The starting design is a 73-residue minibinder directed at the quinol monooxygenase YgiN from Acidobacteriaceae, or possibly one domain of it. All structures and outcomes described here are computed, not measured.

Target sequence: MAEVRVIARAVAREDKADELKALLSGLVVPTRAEAGCVYDDLFESNLPGIFVFNELWQSQAHLDAHAASSHFKQIFGKADQILAEPLEVNLLTAVG

Starting binder sequence: SAAEERLERIVRARKSDDDLRLFRLYRENRERMSEEELERIVRKLEDASDAVAVLLYFMFRRELRRKRRRRQQ

Predicted structure:
């Protein structure tokens, strides 16, 4: 099964950057413990209120299980309410 | 050509026809959708087991929350 590369970009609403950072940070350790998670790293952009997850999953099925998990839905359900726009998710294939 | 690029995109997306249809509905029609229609879609997607459907669930839930807030002012 092919690995799945994910870049996800989250943009906080005005004055919600610290709250979003805290919520998204709560996903990191549980996500890394999931079956099939090769890595999951959270970055803060030099642009205010913008955060990026860089993830690699062993298969689409592992990513699907992650997205459907109760801990993801519970934490992301709160984070989504303070985003300025829907989460941007990019599935990537290596070119070089 | 633009027509070929469009066809190629459609062929690539065929595995997720329902998901693509819902994504287009969100992008093109969400402002015109009734609260009842949004509620129905959110309930349908609530038990989603794949990443794209989970993303769509949150996108539509977000639109439902927005519409409810407008009704309340």
């Amino acid at each position: 099964m092919a690995e799945v590369r994910v870049i996800a970009r989250a943009v906080a609403r005005e004055d919600k950057a610290d709250e979003l950072k805290a919520l998204l940070s709560g996903l990191v350790v549980p996500t890394r413990a999931e079956a099939g998670c090769v890595y999951d790293d959270l970055f803060e952009s030099n642009l205010p209120g913008i955060f990026v997850f860089n993830e690699l999953w062993q298969s689409q099925a592992h990513l699907d299980a992650h997205a459907a998990s109760s801990h993801f839905k519970q934490i992301f359900g709160k984070a989504d309410q303070i985003l300025a726009e829907p989460l941007e998710v990019n599935l990537l294939t290596a070119v070089g | 050509s633009a027509a070929e690029e469009r066809l190629e995109r459609i062929v690539r997306a065929r595995k997720s026809d329902d998901d693509l249809r819902l994504f287009r509905l969100y992008r093109e029609n969400r402002e015109r959708m009734s609260e009842e229609e949004l509620e129905r879609i959110v309930r349908k997607l609530e038990d989603a087991s794949d990443a794209v459907a989970v993303l769509l669930y949150f996108m539509f839930r977000r639109e439902l929350r927005r519409k409810r807030r407008r009704r309340q002012q």

The binder sits on the target mainly through helix 4. Its F58 lies against target K73, F76, G77 and D80, while A51, V54, L55 and M59 meet target L63, A67, V89 and P86, respectively. Binder R61 and R62 hydrogen-bond to the target backbone, and R65 rests against target Q81. Ahead of this helix, binder E46 and A48 make backbone hydrogen bonds to target K73, and D50 touches target D64.

Each variant makes replacements in the incumbent, the best design so far, and is compared with it.

## Variant 1

D50→N with R65→W is predicted to weaken binding. Binder N50 touches target D64 as the aspartate does, but W65 leaves target Q81 for E85 and P86. The binder shifts, and its E46, V54 and F58 lose contact with target K73. The bulky indole may pull helix 4 out of place, although neither replacement is tested alone. The starting design remains the incumbent.

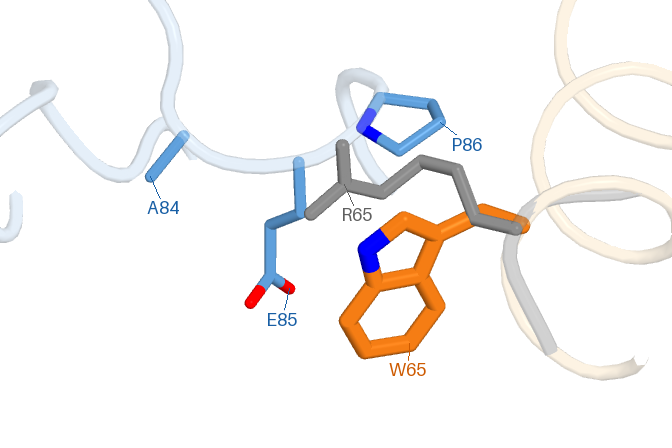
R65→W near target A84, E85 and P86, with the old binder laid onto the new pose (old side chain gray, new orange, target residues blue). Only one of the repeated predictions is pictured each time, with dashes for its possible hydrogen bonds; the description keeps to bonds found in a majority of the models.

## Variant 2

With L55→V and F58→Y, predicted binding is greatly reduced. The model cannot place this binder reliably, so only the old contacts offer clues. Valine may be too short to reach target V89, and tyrosine adds a hydroxyl that may fit poorly among target K73, F76, G77 and D80. Both replacements are dropped.

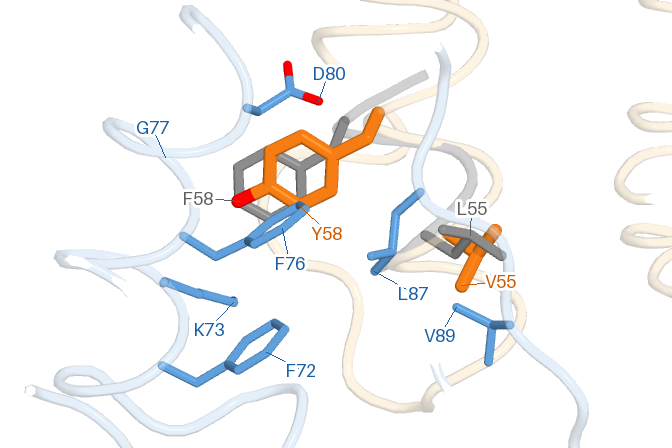
F58→Y and L55→V, with target F72, K73, F76, G77, D80, L87 and V89.

## Variant 3

M59→Y and R65→T leave predicted binding about the same. Binder Y59 stays against target P86 and adds a hydrogen bond to the backbone of target L87, whereas the short T65 loses target Q81 and finds no lasting partner. The gain and loss may cancel, or both may matter little. The incumbent is kept.

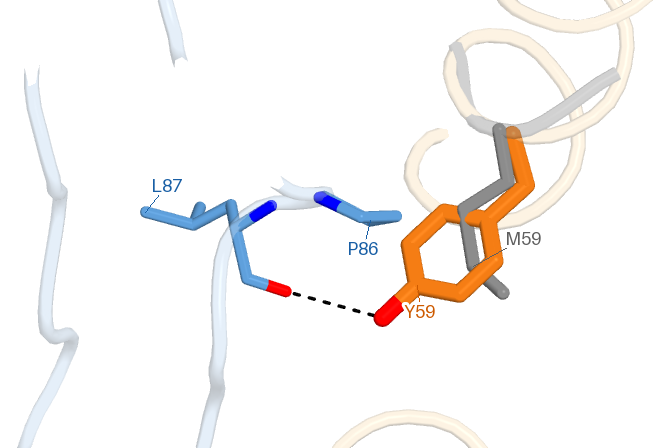
M59→Y beside target P86 and L87.

## Variant 4

A binder carrying D50→N and F58→Y is much less likely to bind, by the model. Again no dependable placement emerges. Variant 1 still docks with N50, and variant 2 shares Y58, so suspicion falls on the tyrosine. Burying its hydroxyl without a hydrogen-bond partner would be costly. Neither replacement is retained.

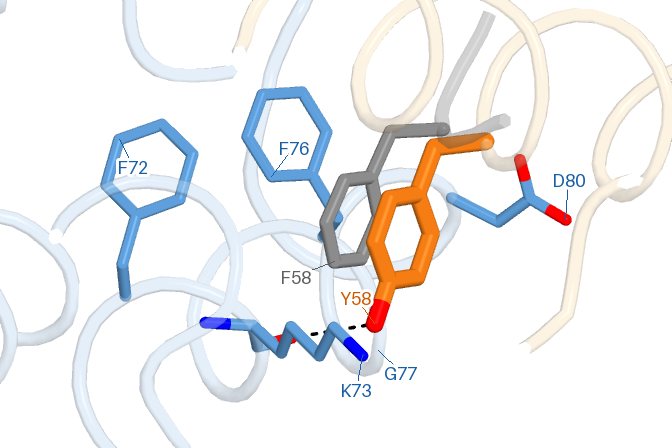
F58→Y among target F72, K73, F76, G77 and D80.

## Variant 5

R6→Q together with S49→D is predicted to strengthen binding. Binder R6, in helix 1, has no persistent target contact, but Q6 lies against target N90 and hydrogen-bonds to it, as suits a pair of neutral amides. Loop residue 49 only grazes target D64 and A68, before and after. The new helix 1 contact is the likelier explanation, and the gain comes despite binder A51 leaving target L63 and binder R69 approaching the like-charged target R13. This variant becomes the incumbent.

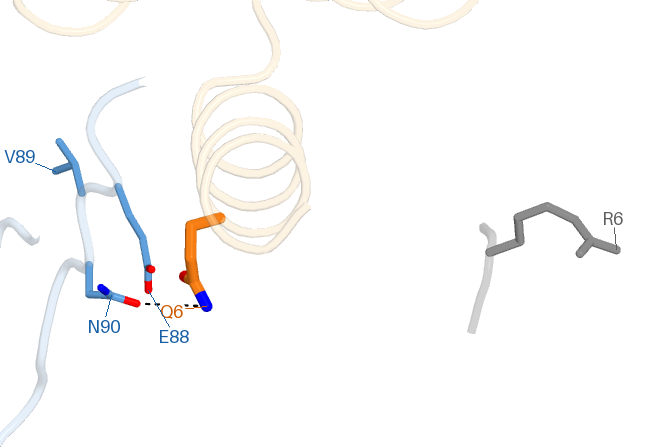
R6→Q near target E88, V89 and N90, with the old binder laid onto the new pose.

## Variant 6

Predicted binding is improved by A2→R and L20→A. Binder R2 keeps the alanine's contact with target E88 and adds a salt bridge, though it also comes near the positive target R9. Binder I10 now reaches target V89, extending the helix 1 contact along the target strand. Position 20, in helix 2, stays off the interface, so the contacts cannot explain any contribution it makes. Both replacements are carried forward.

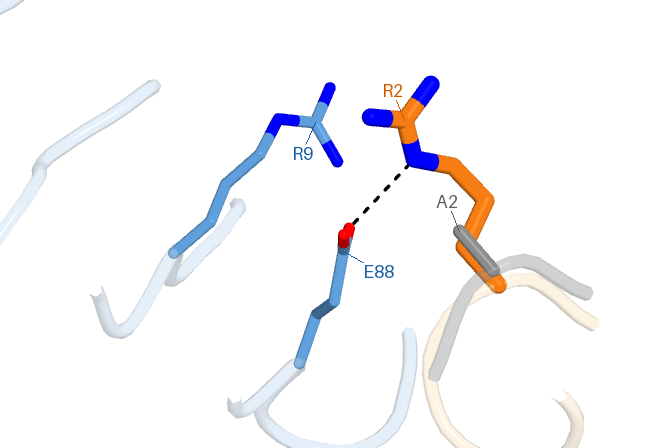
A2→R with target R9 and E88.

## Variant 7

D50→N combined with M59→F is predicted to weaken binding sharply. Binder N50 removes a like-charge pairing with target D64, which should help, and F59 still meets target P86. However, binder V54 and F58 lose target K73 as V54 moves toward F72 and F76, and binder A3 loses target P86. Phenylalanine cannot make the hydrogen bond seen with Y59, but the local contacts do not account for so large a loss. The incumbent stands.

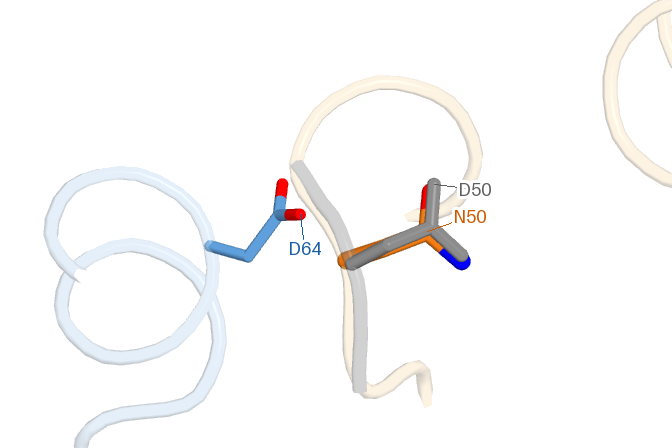
D50→N next to target D64.

## Variant 8

With A48→P and R61→E, the design is far less likely to bind, by the model. Its position on the target is unresolved. Proline restricts the loop and could disturb the backbone hydrogen bond from binder residue 48 to target K73. Binder R61 only brushes target G77 and Q81 in the incumbent, but a glutamate there would bring negative charge toward target D80. Either could be responsible, and both are discarded.

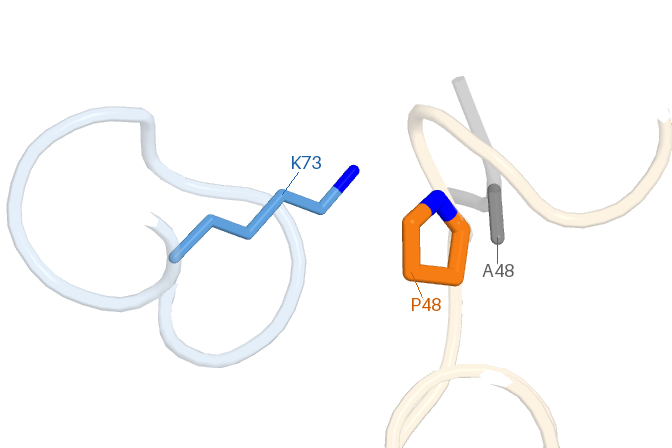
A48→P near target K73, with the variant laid onto the earlier design's pose.

## Variant 9

R14→S and R62→V reduce predicted binding. In the incumbent, binder R14 lies against target Q60 and forms a salt bridge with D64, and serine loses both. Binder R62 bridges to target D80, hydrogen-bonds to the backbone of D80, L83 and A84, and lies along E85 and P86. Valine, short and nonpolar, only skims D80. Binder R61 takes over the D80 salt bridge, apparently without making up the loss. Both arginines are retained.

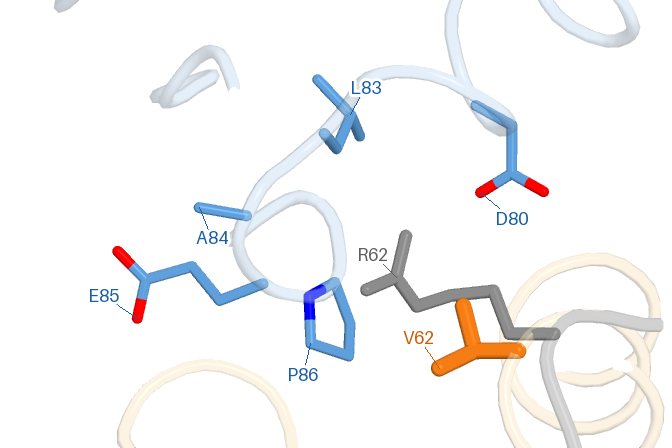
R62→V with target D80, L83, A84, E85 and P86.

## Variant 10

For A3→G with F58→M, predicted binding is severely reduced. No trustworthy complex is obtained. Glycine removes the methyl group that meets target P86 and E88 and may loosen helix 1. Flexible methionine lacks the flat face that binder F58 presents to target K73, F76, G77 and D80. Every variant so far that alters F58 fares very poorly, suggesting a close fit, though each also carries another replacement. The incumbent is unchanged.

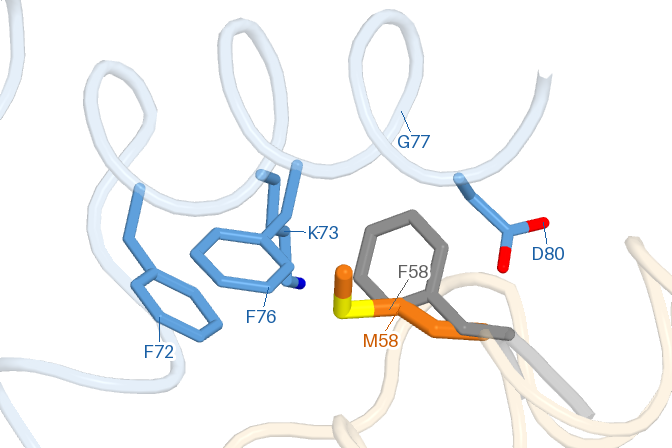
F58→M among target F72, K73, F76, G77 and D80.

## Variant 11

The pair A48→E and A51→I is predicted to weaken binding. Both binder positions keep their backbone hydrogen bonds, to target K73 and D64 respectively, and I51 adds nonpolar contact with target L63 and A67. Yet binder I10 loses target V89, and F58 loses target K73. The β-branched isoleucine may sit awkwardly at the start of helix 4, but its effect cannot be separated from that of E48. Neither is adopted.

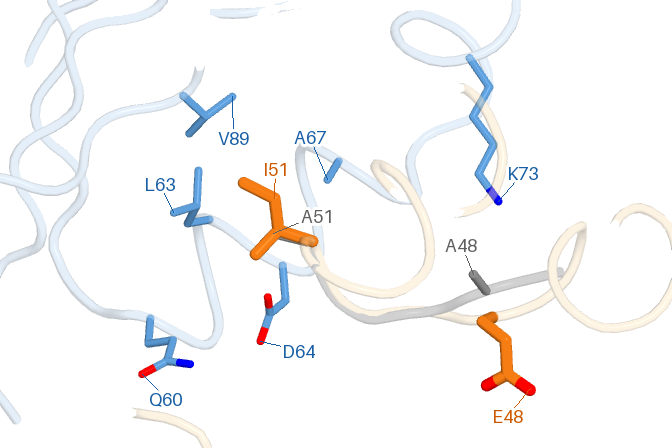
A51→I and A48→E, with target Q60, L63, D64, A67, K73 and V89.

## Variant 12

Predicted binding is essentially unchanged by R2→K and D49→T. Binder K2 still touches target E88 but gives up both the salt bridge and the unfavorable approach to target R9, changes that may offset each other. Binder T49, like the aspartate, is only marginally in contact with target D64 and A68. The incumbent keeps R2 and D49.

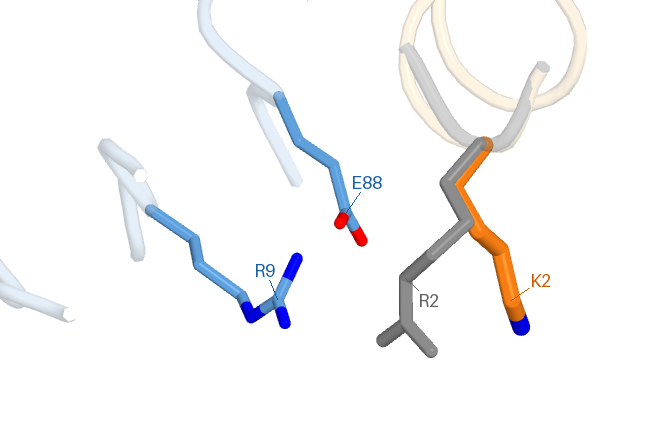
R2→K with target R9 and E88.

## Variant 13

R2→F, D50→N and A51→L make the design more likely to bind, by the model. Binder F2 lies against target E88 with no salt bridge, but also with no positive charge near target R9. Binder N50 keeps its contact with target D64 without the charge repulsion. Binder L51 covers target L63 and A67 and retains the backbone hydrogen bond to D64.

As I51 reaches the same residues in a variant predicted to bind less well, leucine's shape and helix preference may matter. N50 also appears in unfavorable variants, so credit belongs to the combination. Despite losing contacts from binder I10 to target V89 and binder V54 to target K73, this variant becomes the incumbent.

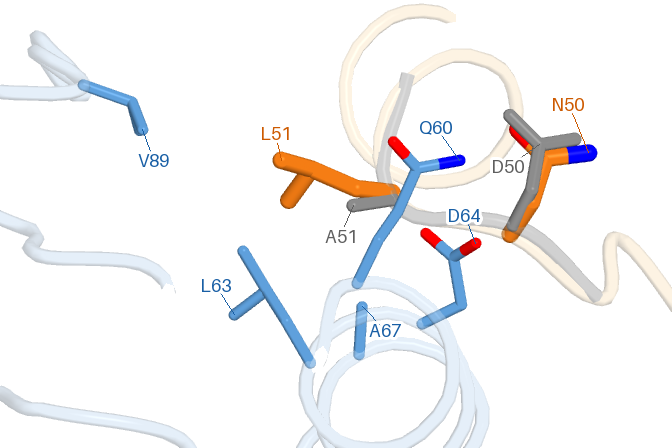
A51→L and D50→N, with target Q60, L63, D64, A67 and V89.

## Variant 14

F2→N, L51→M and R62→I are predicted to weaken binding substantially. Binder N2 lets go of target E88, while M51 keeps the leucine's contacts and extends to target L91. Binder I62 touches target D80 and P86 but can supply neither the salt bridge nor the hydrogen bonds to the target backbone. As in variant 9, binder R61 pairs with target D80 without an evident rescue. Binder A3 and R14 also lose target P86 and Q60, respectively. None of the replacements is kept.

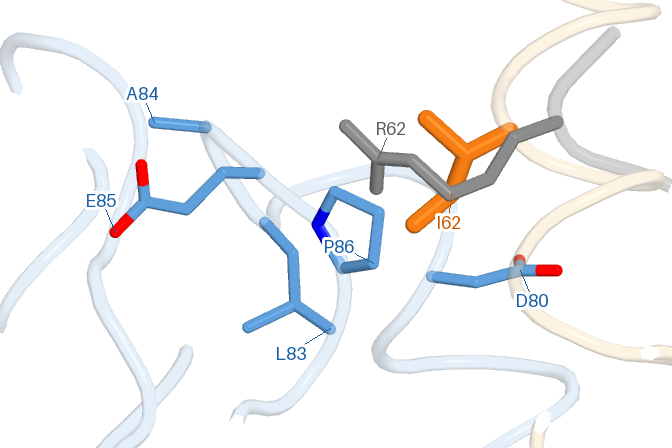
R62→I with target D80, L83, A84, E85 and P86.

## Variant 15

With L51→M and R65→Y, predicted binding is markedly reduced. Binder M51 makes the same contacts as leucine. Binder Y65 abandons target Q81 and the incumbent's salt bridge with D80 for target E85 and P86. The binder moves, with F2 and A3 both losing target E88. The resemblance to W65 suggests that a large aromatic here displaces the binder, although M51, shared with variant 14, may contribute. The incumbent is retained.

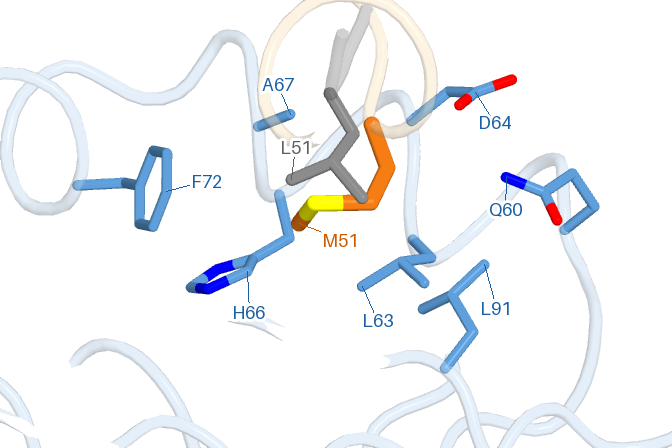
L51→M with target Q60, L63, D64, H66, A67, F72 and L91.

## Variant 16

Introducing Q6→R and I10→F leaves the design much less likely to bind, by the model. Binder R6 hydrogen-bonds to target N90 but lacks the glutamine's close fit against V89 and N90. Binder F10 touches target V89 as well as L91. Meanwhile, binder R14 loses target Q60 and its salt bridge with D64, and binder R62 loses its hydrogen bond to target A84. The larger side chains may pry helix 1 out of position. Both are rejected.

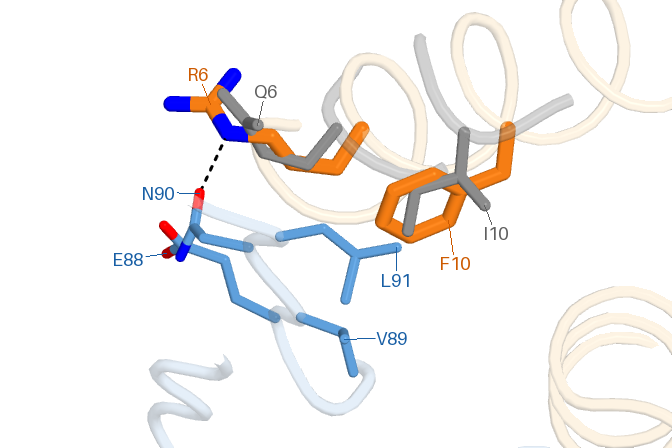
Q6→R and I10→F, with target E88, V89, N90 and L91.

## The final design and what the target favors

Variant 13 is the best design overall. It carries A2→F, R6→Q, L20→A, S49→D, D50→N and A51→L, has a confidently modelled interface, and is predicted to bind far better than the starting design.

Final binder sequence: SFAEEQLERIVRARKSDDDARLFRLYRENRERMSEEELERIVRKLEDADNLVAVLLYFMFRRELRRKRRRRQQ

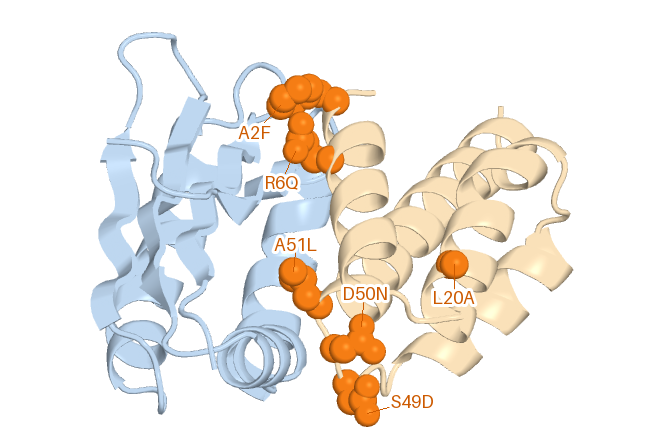
The final complex, with the target pale blue, the binder pale orange and side chains that differ from the start as orange spheres.

The predictions favor an interface carried by helix 4 and supported by helix 1, though no replacement is tested alone. On helix 4, they favor phenylalanine at 58 against target K73, F76, G77 and D80, and arginine at 62 for target D80 and the nearby backbone. Nonpolar side chains complete this face, with binder L51 and V54 at the target's L63–A67 patch, L55 at target V89 and M59 at target P86.

Along target P86–L91, the favored helix 1 residues are F2, a small A3, a neutral Q6 and an aliphatic I10. Target D64 is best met by binder R14 and an uncharged N50, while the backbone of binder E46 and A48 holds target K73. Position 49 appears tolerant.

The predictions argue against replacing F58, putting nonpolar residues at 62, or placing large aromatics at 65. More tentatively, they disfavor proline at 48, an acid at 61, isoleucine or methionine at 51, phenylalanine at 59, and added bulk at 6 and 10. A new local contact tends not to help when established contacts elsewhere are lost.